# Refining a minibinder against CsgC, one step at a time

Glycine, the residue with no side chain, recurs along one strand of CsgC from Alcaligenaceae, leaving backbone open to a partner. Here a 93-residue minibinder is mutated against that site. The structures are computed, and every effect on binding described below is a prediction, not a measurement.

Target: MEAAGINGRNMMNADSDIQVWLERLGQAQPAVIVPYVRSASAHQLRYKLKATKAGPNGRSVIGQGGNLQVVAGQSAPLGKMTITYGPEDDCQVDVILYETGQEYARFEFECPPNGS

Starting binder: ERELTLEEILAALLAEIAELEQDFRDDGLEVEVLEEDIVPSENGDALYAFILYRLYDPEEDEYYAAFVIIAVDKYGNVLYWYVAVAEEDLYNQ

A model of the two together, with the target as the first chain:
């Protein structure tokens, strides 16, 4: 199975060995978006997620943070984000990873397009 | 590293909650707590707060709903946090 985000914005941060992509679970509103992380090396990280949406369907902001254990060669999900957005909204997801208290990697994504 | 008592963990969690509420007020929002629940994790190593707020911006005459989770572990660290804020009248359907 190909991951839609493997060829995406995580290549812009190729200074690290970490790959990040987004997956949208299902097609229902509100959308459930889950970032995933994979690396060839093991890491013990903290993460911060931020999702912002603005436009004719209103404004919303989600932030969350926690610990992330990356096992070498295995994909790991971060946190779920539930957000309502349409094609006319500006919707962005930022993923920031920290190692030993310092920013290790940063990825910026547009929210996945609505299916259907 | 010293493990905190349950009372010390609760005090740290309440301090985090108070700081968040003050951050809302510093942004010019009036804060109303609609629901608040504090529960231990299953293994007993953390306390989780689940809070629903109504926030009011008097300058915009706009209401927001905010859902918050904060967890503090037995060492007093913030283990996890989650904050979601949305305009109330657009999503009250």
């Amino acid at each position: 199975m190909e991951a839609a985000g493997i060829n995406g914005r995580n290549m812009m941060n190729a200074d690290s060995d970490i790959q990040v992509w987004l997956e949208r679970l299902g097609q229902a509103q509100p959308a459930v978006i889950v970032p995933y992380v994979r690396s060839a090396s093991a890491h013990q990280l903290r993460y911060k997620l931020k999702a912002t949406k603005a436009g004719p369907n209103g404004r919303s902001v989600i932030g969350q943070g926690g610990n992330l254990q990356v096992v070498a060669g295995q994909s790991a999900p971060l946190g779920k984000m539930t957000i309502t957005y349409g094609p006319e909204d500006d919707c962005q997801v930022d993923v920031i990873l920290y190692e030993t208290g310092q920013e290790y990697a940063r990825f910026e994504f547009e929210c996945p397009p609505n299916g259907s | 590293e010293r493990e905190l008592t349950l009372e010390e963990i609760l005090a740290a969690l309440l301090a985090e909650i108070a700081e968040l509420e003050q951050d809302f007020r510093d942004d010019g929002l009036e804060v109303e707590v609609l629901e608040e629940d504090i529960v231990p994790s299953e293994n007993g190593d953390a306390l989780y707060a689940f809070i629903l707020y109504r926030l009011y911006d008097p300058e915009e005459d706009e209401y927001y709903a905010a859902f918050v989770i904060i967890a503090v572990d037995k060492y007093g660290n913030v283990l996890y946090w989650y904050v979601a804020v949305a305009e109330e009248d657009l999503y009250n359907q």

Initially, the binder's fourth strand pairs with the target from Arg59 to Gly65. Each step mutates the running best, and headings always name binder residues.

## Glycine in place of Tyr82, aspartate in place of Glu87

Tyr82 rests against the target's Ile62 and Gln64, while Glu87 pairs its backbone with target Arg59. Predicted binding is far weaker, and no reliable pose emerges. Glycine removes the ring and may loosen the strand, though aspartate could share the blame.

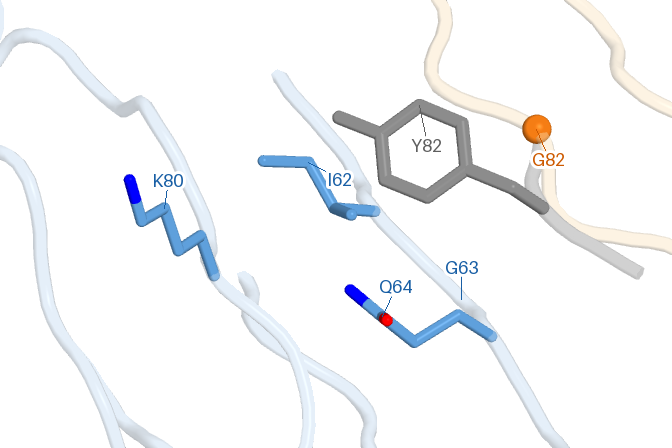
Glycine in place of Tyr82, overlaid on the earlier pose near target Ile62 and Gln64, with old side chains gray, new ones orange and target residues blue. The close-ups each come from a single predicted structure, whose polar contacts are dashed; the text follows the consensus of the predictions, so the two can differ.

## Histidine in place of Trp81, isoleucine in place of Ala86

Trp81 covers the target's Lys48 and Gly63 through Gly65, pairing its backbone with Gly65. Ala86 touches target Ser60. The variant comes out far behind in the prediction, with its placement uncertain. Histidine may cover too little, or isoleucine may crowd its neighbors.

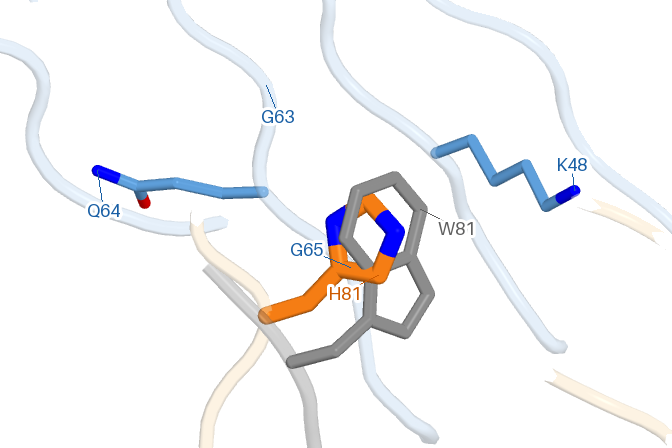
Histidine in place of Trp81, beside target Lys48 and Gly63 through Gly65.

## Leucine in place of Tyr80, glutamate in place of Ala84, arginine in place of Ala86

Tyr80 hydrogen-bonds to target Gln64, Ala84 grazes Val61 and Ile62, and Ala86 meets Ser60. This is a much poorer predicted binder, with no dependable pose. Leucine cannot make that hydrogen bond, and two long, charged side chains may fit badly.

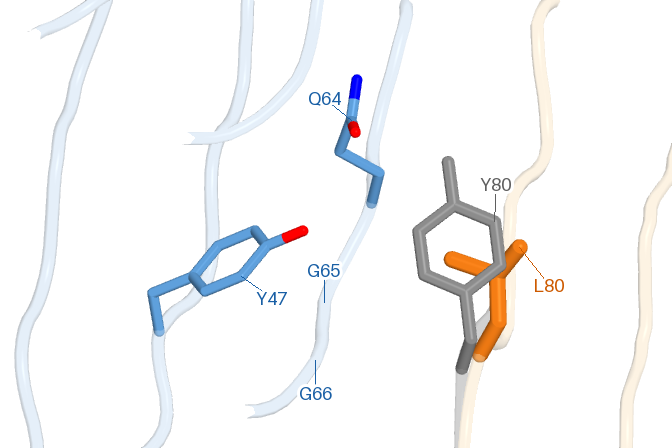
Leucine in place of Tyr80, overlaid on the earlier pose near target Gln64.

## Arginine in place of Tyr80, valine in place of Tyr82

Both tyrosines contact target Gln64, and Tyr82 also touches Ile62. Predicted binding is weaker. The pose shifts: Arg80 and Val82 pair with target Gly65 and Gly63, and binder Trp81 loses contacts. Despite new salt bridges from the binder's first helix, Arg80 sits near the target's Arg46 and Lys48, where repulsion is plausible.

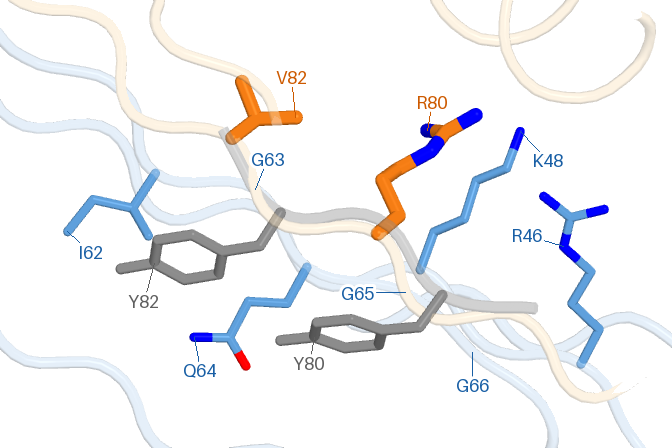
Arginine in place of Tyr80 and valine in place of Tyr82, near target Arg46, Lys48 and Ile62 through Gly66.

## Phenylalanine in place of Tyr80, leucine in place of Tyr91

Tyr80 hydrogen-bonds to target Gln64; Tyr91, in the second helix, has no lasting target contact. The prediction puts this pair far behind and settles on no pose. Phenylalanine's missing hydroxyl may matter, but Tyr91's role is not isolated.

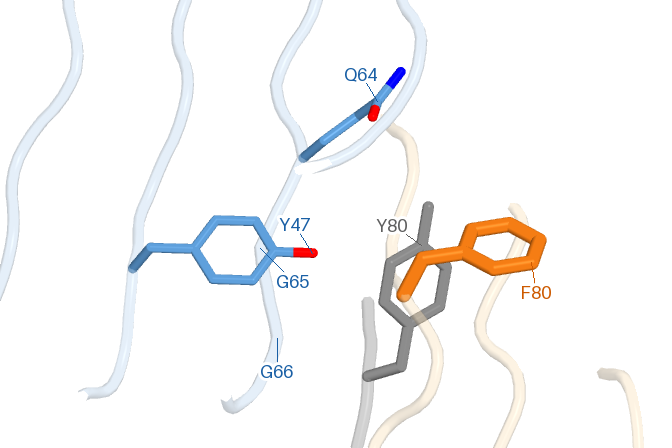
Phenylalanine in place of Tyr80, near target Tyr47 and Gln64.

## Phenylalanine in place of Tyr80, aspartate in place of Glu87, asparagine in place of Tyr91

Tyr80 and Glu87 hold opposite ends of the strand, at target Gln64 and Arg59, while Tyr91 makes no regular contact. Predicted binding is much weaker, with no trustworthy pose. All four variants replacing Tyr80 have fallen behind, suggesting it helps the starting design, though none changes it alone.

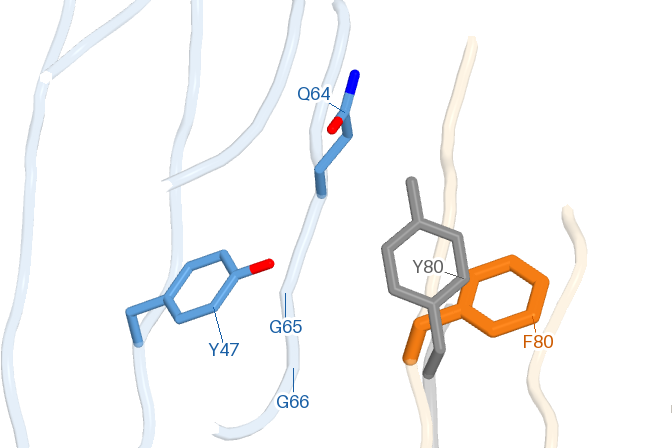
Phenylalanine in place of Tyr80, beside target Gln64 through Gly66.

## Tyrosine in place of Trp81, tryptophan in place of Tyr82, tyrosine in place of Val83

Trp81 spans the target's Lys48 and Gly63 through Gly65, Tyr82 touches Ile62 and Gln64, and Val83 pairs with Gly63. The trio comes out ahead in the prediction and becomes the running best.

Tyr81 keeps most of the old contacts, Trp82 lies against target Gln64, and Tyr83 both pairs with and covers Gly63. Flat rings probably suit the exposed glycine backbone. The binder's Glu16 gains a salt bridge to target Arg46, and its Glu19 and Asp23 to Lys48. These gains apparently outweigh contacts lost by binder Tyr80, Ala86 and Glu87.

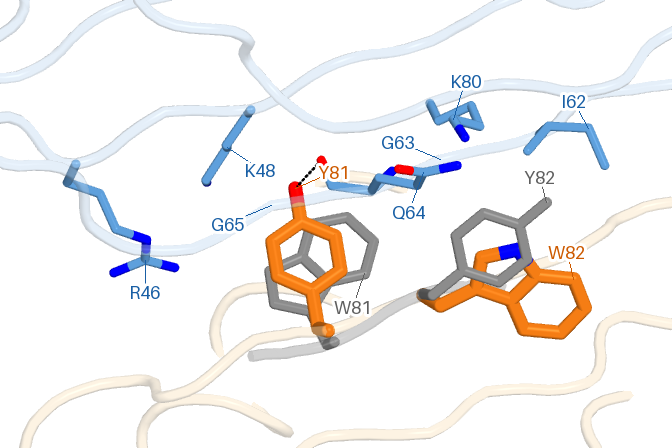
Tyrosine in place of Trp81 and tryptophan in place of Tyr82, near target Lys48 and Ile62 through Gly65.

## Glutamate in place of Asp27, aspartate in place of Val78, arginine in place of Ala84

Helix residue Asp27 forms a salt bridge with target Lys50. Loop residue Val78 touches Arg46 and hydrogen-bonds to Asn67, while Ala84 skims Val61 and Ile62. The result is a poorer predicted binder, posed differently. Asp78 bridges to target Arg46 and Lys48, but Glu27 loses Lys50, and Arg84 approaches the like-charged Arg59, probably at a cost.

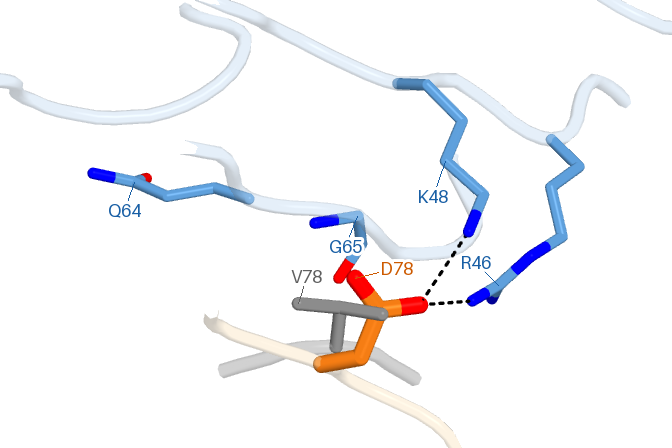
Aspartate in place of Val78 near target Arg46 and Lys48, with the old binder overlaid on the new pose.

## Glycine in place of Asp27, proline in place of Tyr81, aspartate in place of Glu87

Asp27 bridges to target Lys50, Tyr81 pairs with Gly65, and Glu87 now hydrogen-bonds to Arg59's backbone. Predicted binding drops sharply, leaving no credible pose. Proline lacks the amide hydrogen used in strand pairing, and glycine gives up a charge; either could hurt.

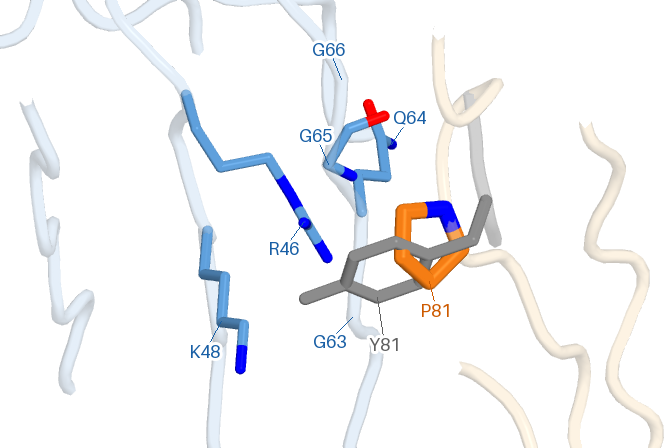
Proline in place of Tyr81, overlaid on the earlier pose near target Lys48 and Gly65.

## Glutamine in place of Glu19, tryptophan in place of Tyr83, glutamate in place of Ala84

Glu19 bridges to target Lys48, Tyr83 pairs with Gly63, and Ala84 brushes Val61 and Ile62. This combination falls far behind in the prediction. Neutral Gln19 loses the bridge. Glu84 gains one with target Arg59, but backbone pairing moves from binder positions 81 and 83 to 80, 82 and 84, suggesting an unfavorable slip of the strand.

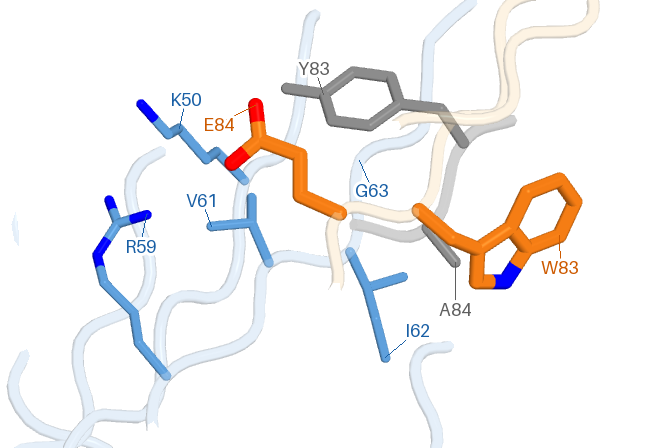
Tryptophan in place of Tyr83 and glutamate in place of Ala84, near target Arg59 and Val61 through Gly63.

## Valine in place of Glu19, alanine in place of Val78, proline in place of Tyr80

Glu19 bridges to target Lys48, Val78 contacts Arg46 and Asn67, and Tyr80 now only grazes Gly65 and Gly66. Predicted binding weakens. The new residues hardly reach the target, and binder Tyr81 leaves Lys48, so losing both contacts with that lysine may contribute.

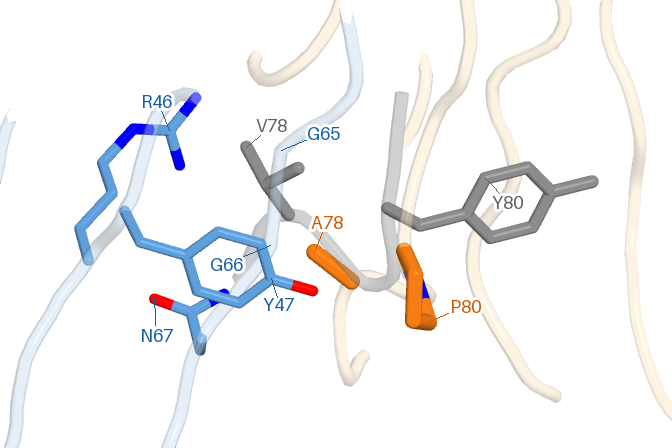
Alanine in place of Val78 and proline in place of Tyr80, near target Arg46 and Gly65 through Asn67.

## Alanine in place of Glu16, phenylalanine in place of Glu19, methionine in place of Tyr83

The glutamates bridge to target Arg46 and Lys48, and Tyr83 covers Gly63. A much poorer predicted binder results. Ala16 and Phe19 find no stable contact, and Met83 merely brushes target Val61 and Ile62. Nonpolar side chains seem to replace neither the charge pairs nor the ring.

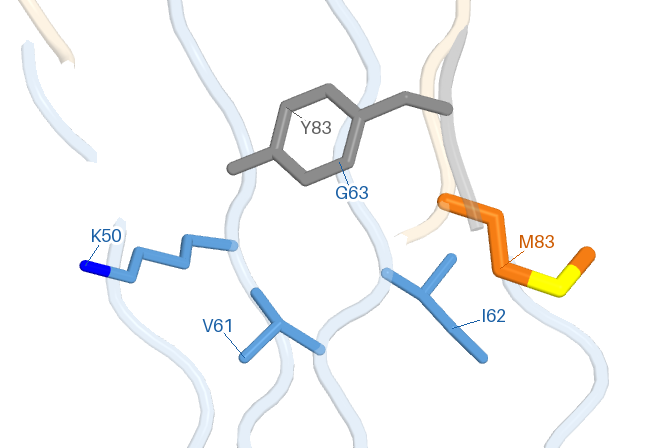
Methionine in place of Tyr83, near target Val61 through Gly63.

## Arginine in place of Glu16, glutamate in place of Asp23, arginine in place of Tyr83

Glu16 and Asp23 bridge to target Arg46 and Lys48, while Tyr83 pairs with Gly63. The variant trails far behind in the prediction, without a convincing pose. Two added positive charges facing a basic surface are a likely cause.

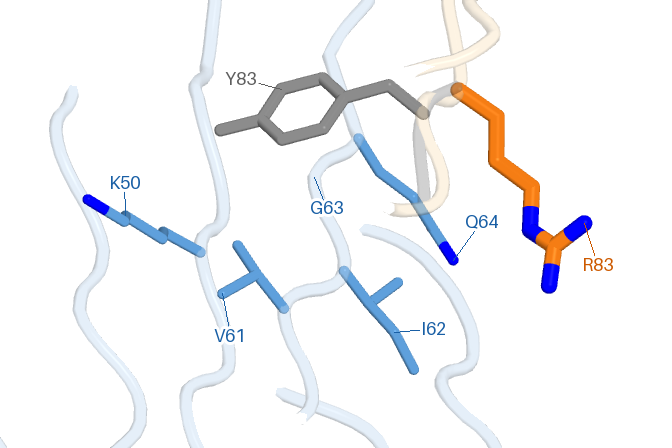
Arginine in place of Tyr83, near target Lys50 and Gly63.

## Leucine in place of Asp23, glutamine in place of Tyr81, serine in place of Glu87

Asp23 and Tyr81 both engage target Lys48, and Glu87 bonds to Arg59's backbone. Predicted binding is far weaker. Gln81 keeps the Gly65 pairing and hydrogen-bonds to target Arg46, and Ser87 pairs with Arg59. However, neither Leu23 nor Gln81 holds Lys48, and binder Tyr64 leaves Arg59, which may explain the loss.

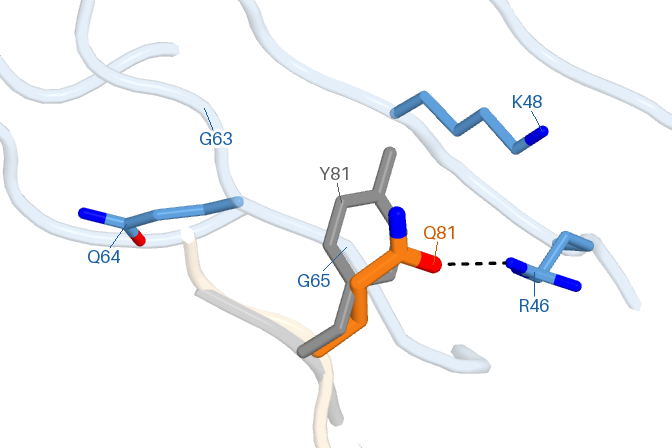
Glutamine in place of Tyr81, near target Arg46, Lys48 and Gly65.

## Lysine in place of Glu19, aspartate in place of Glu87

Glu19 bridges to target Lys48, and Glu87 reaches Arg59's backbone. The pair comes out far behind in the prediction, with no settled pose. Lys19 probably repels its former partner, although Asp87 has also appeared only in much poorer predicted binders.

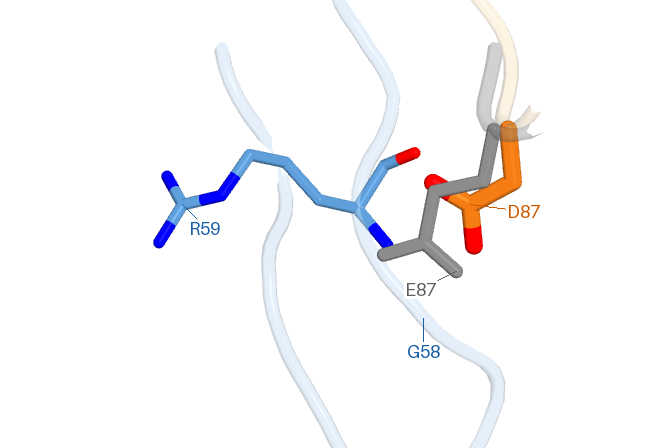
Aspartate in place of Glu87, overlaid on the earlier pose near target Gly58 and Arg59.

## Asparagine in place of Tyr81, phenylalanine in place of Val85

Tyr81 lies on the target's Lys48, Gln64 and Gly65, and Val85 pairs with and touches Val61. Predicted binding is about the same, so the running best stays. Both backbone pairings survive. Asn81 covers less, but new contacts may compensate, including binder Glu19 with target Arg46 and binder Tyr83 with Val61.

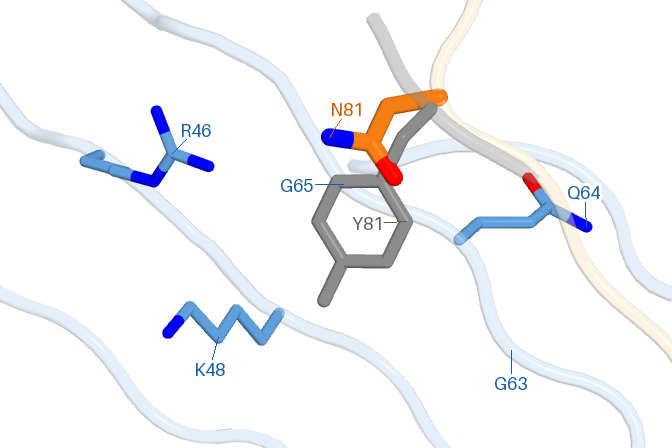
Asparagine in place of Tyr81, near target Lys48 and Gly65.

## Lysine in place of Glu16, glutamate in place of Asp27, arginine in place of Glu87

Glu16 and Asp27 bridge to target Arg46 and Lys50, and Glu87 bonds to Arg59's backbone. The variant is roughly level in the prediction and is not kept. Lys16 faces like charges and Arg87 makes little contact, but the longer Glu27 reaches both Lys50 and Arg59 on the target, perhaps offsetting this.

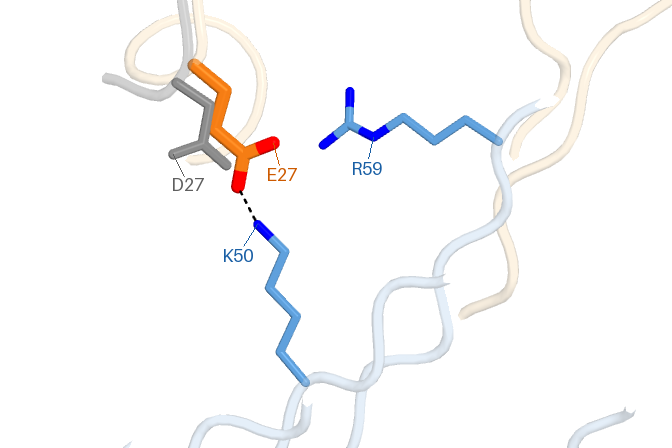
Glutamate in place of Asp27, near target Lys50 and Arg59.

## Tyrosine in place of Leu29, isoleucine in place of Val85

Leu29, in a loop, has no consistent target contact; Val85 pairs with target Val61. Predicted binding is stronger, and both mutations join the running best. Ile85 keeps valine's contacts and its strand-friendly branched shape. Tyr29 lies against target Arg59 and hydrogen-bonds to it, while binder Asp57 and Glu60 add salt bridges and binder Tyr64 a hydrogen bond. Surrounding this arginine probably helps.

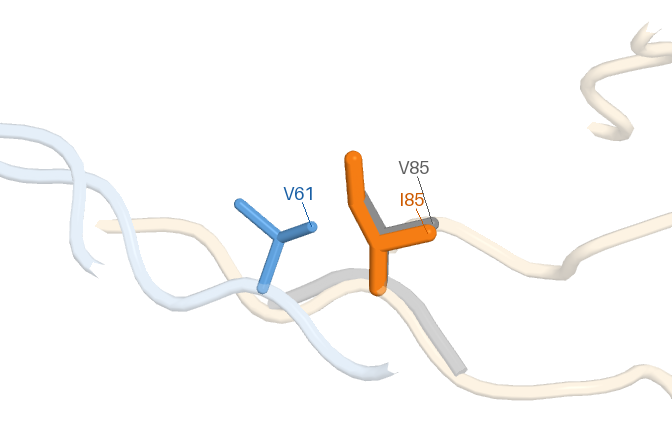
Isoleucine in place of Val85, beside target Val61.

## Phenylalanine in place of Asp57, arginine in place of Glu62, proline in place of Glu87

Asp57, on the second strand, bridges to target Arg59. Glu62, on the third, has no steady partner, and Glu87 now only skims Gly58 and Arg59. This is a better predicted binder and becomes the running best.

Phe57 lies against target Arg59, Arg62 hydrogen-bonds to target Asn57's backbone, and Pro87 makes little contact. Binder Tyr64 loses a hydrogen bond to Arg59, and Trp82 a contact with target Ile62. An aromatic ring may suit the arginine while binder Glu60 still supplies a countercharge, but no mutation is isolated.

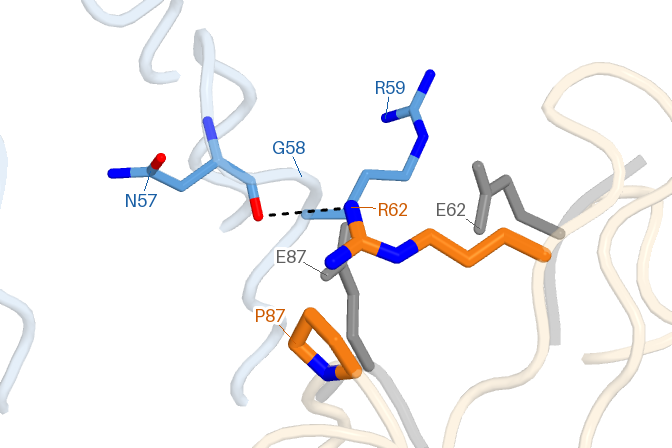
Proline in place of Glu87 and arginine in place of Glu62, near target Asn57 through Arg59.

## What the predictions favor for CsgC

The overall best carries Tyr29, Phe57, Arg62, Tyr81, Trp82, Tyr83, Ile85 and Pro87. Its predicted binding is far stronger than the start's, and its interface is modelled with confidence.

Final binder: ERELTLEEILAALLAEIAELEQDFRDDGYEVEVLEEDIVPSENGDALYAFILYRLYFPEEDRYYAAFVIIAVDKYGNVLYYWYAIAPEDLYNQ

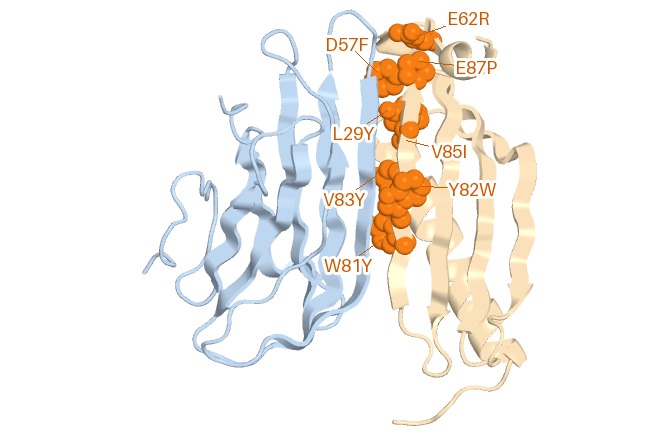
The final complex, with the target pale blue, the binder pale orange and mutated side chains as orange spheres.

The predictions favor a binder strand whose positions 81, 83 and 85 pair with target Gly65, Gly63 and Val61, with Val78 bonding to target Asn67. Aromatics suit 81 through 83 and a hydrophobic side chain suits 85, although asparagine at 81 is tolerated alongside Phe85.

They also favor acids at binder positions 16, 19, 23 and 27, facing the target's Arg46, Lys48 and Lys50. Target Arg59 is best met by rings and an acid: the binder's Phe57, Tyr64 and Glu60, with Arg62 reaching the backbone nearby.

They disfavor glycine or proline within the paired stretch, a slipped strand and, above all among the charge pairs, losing an acid facing Lys48. Positive charge near the target's basic residues generally fares poorly, with Lys16 tolerated in one combination. Because mutations always come in groups, each preference remains an inference.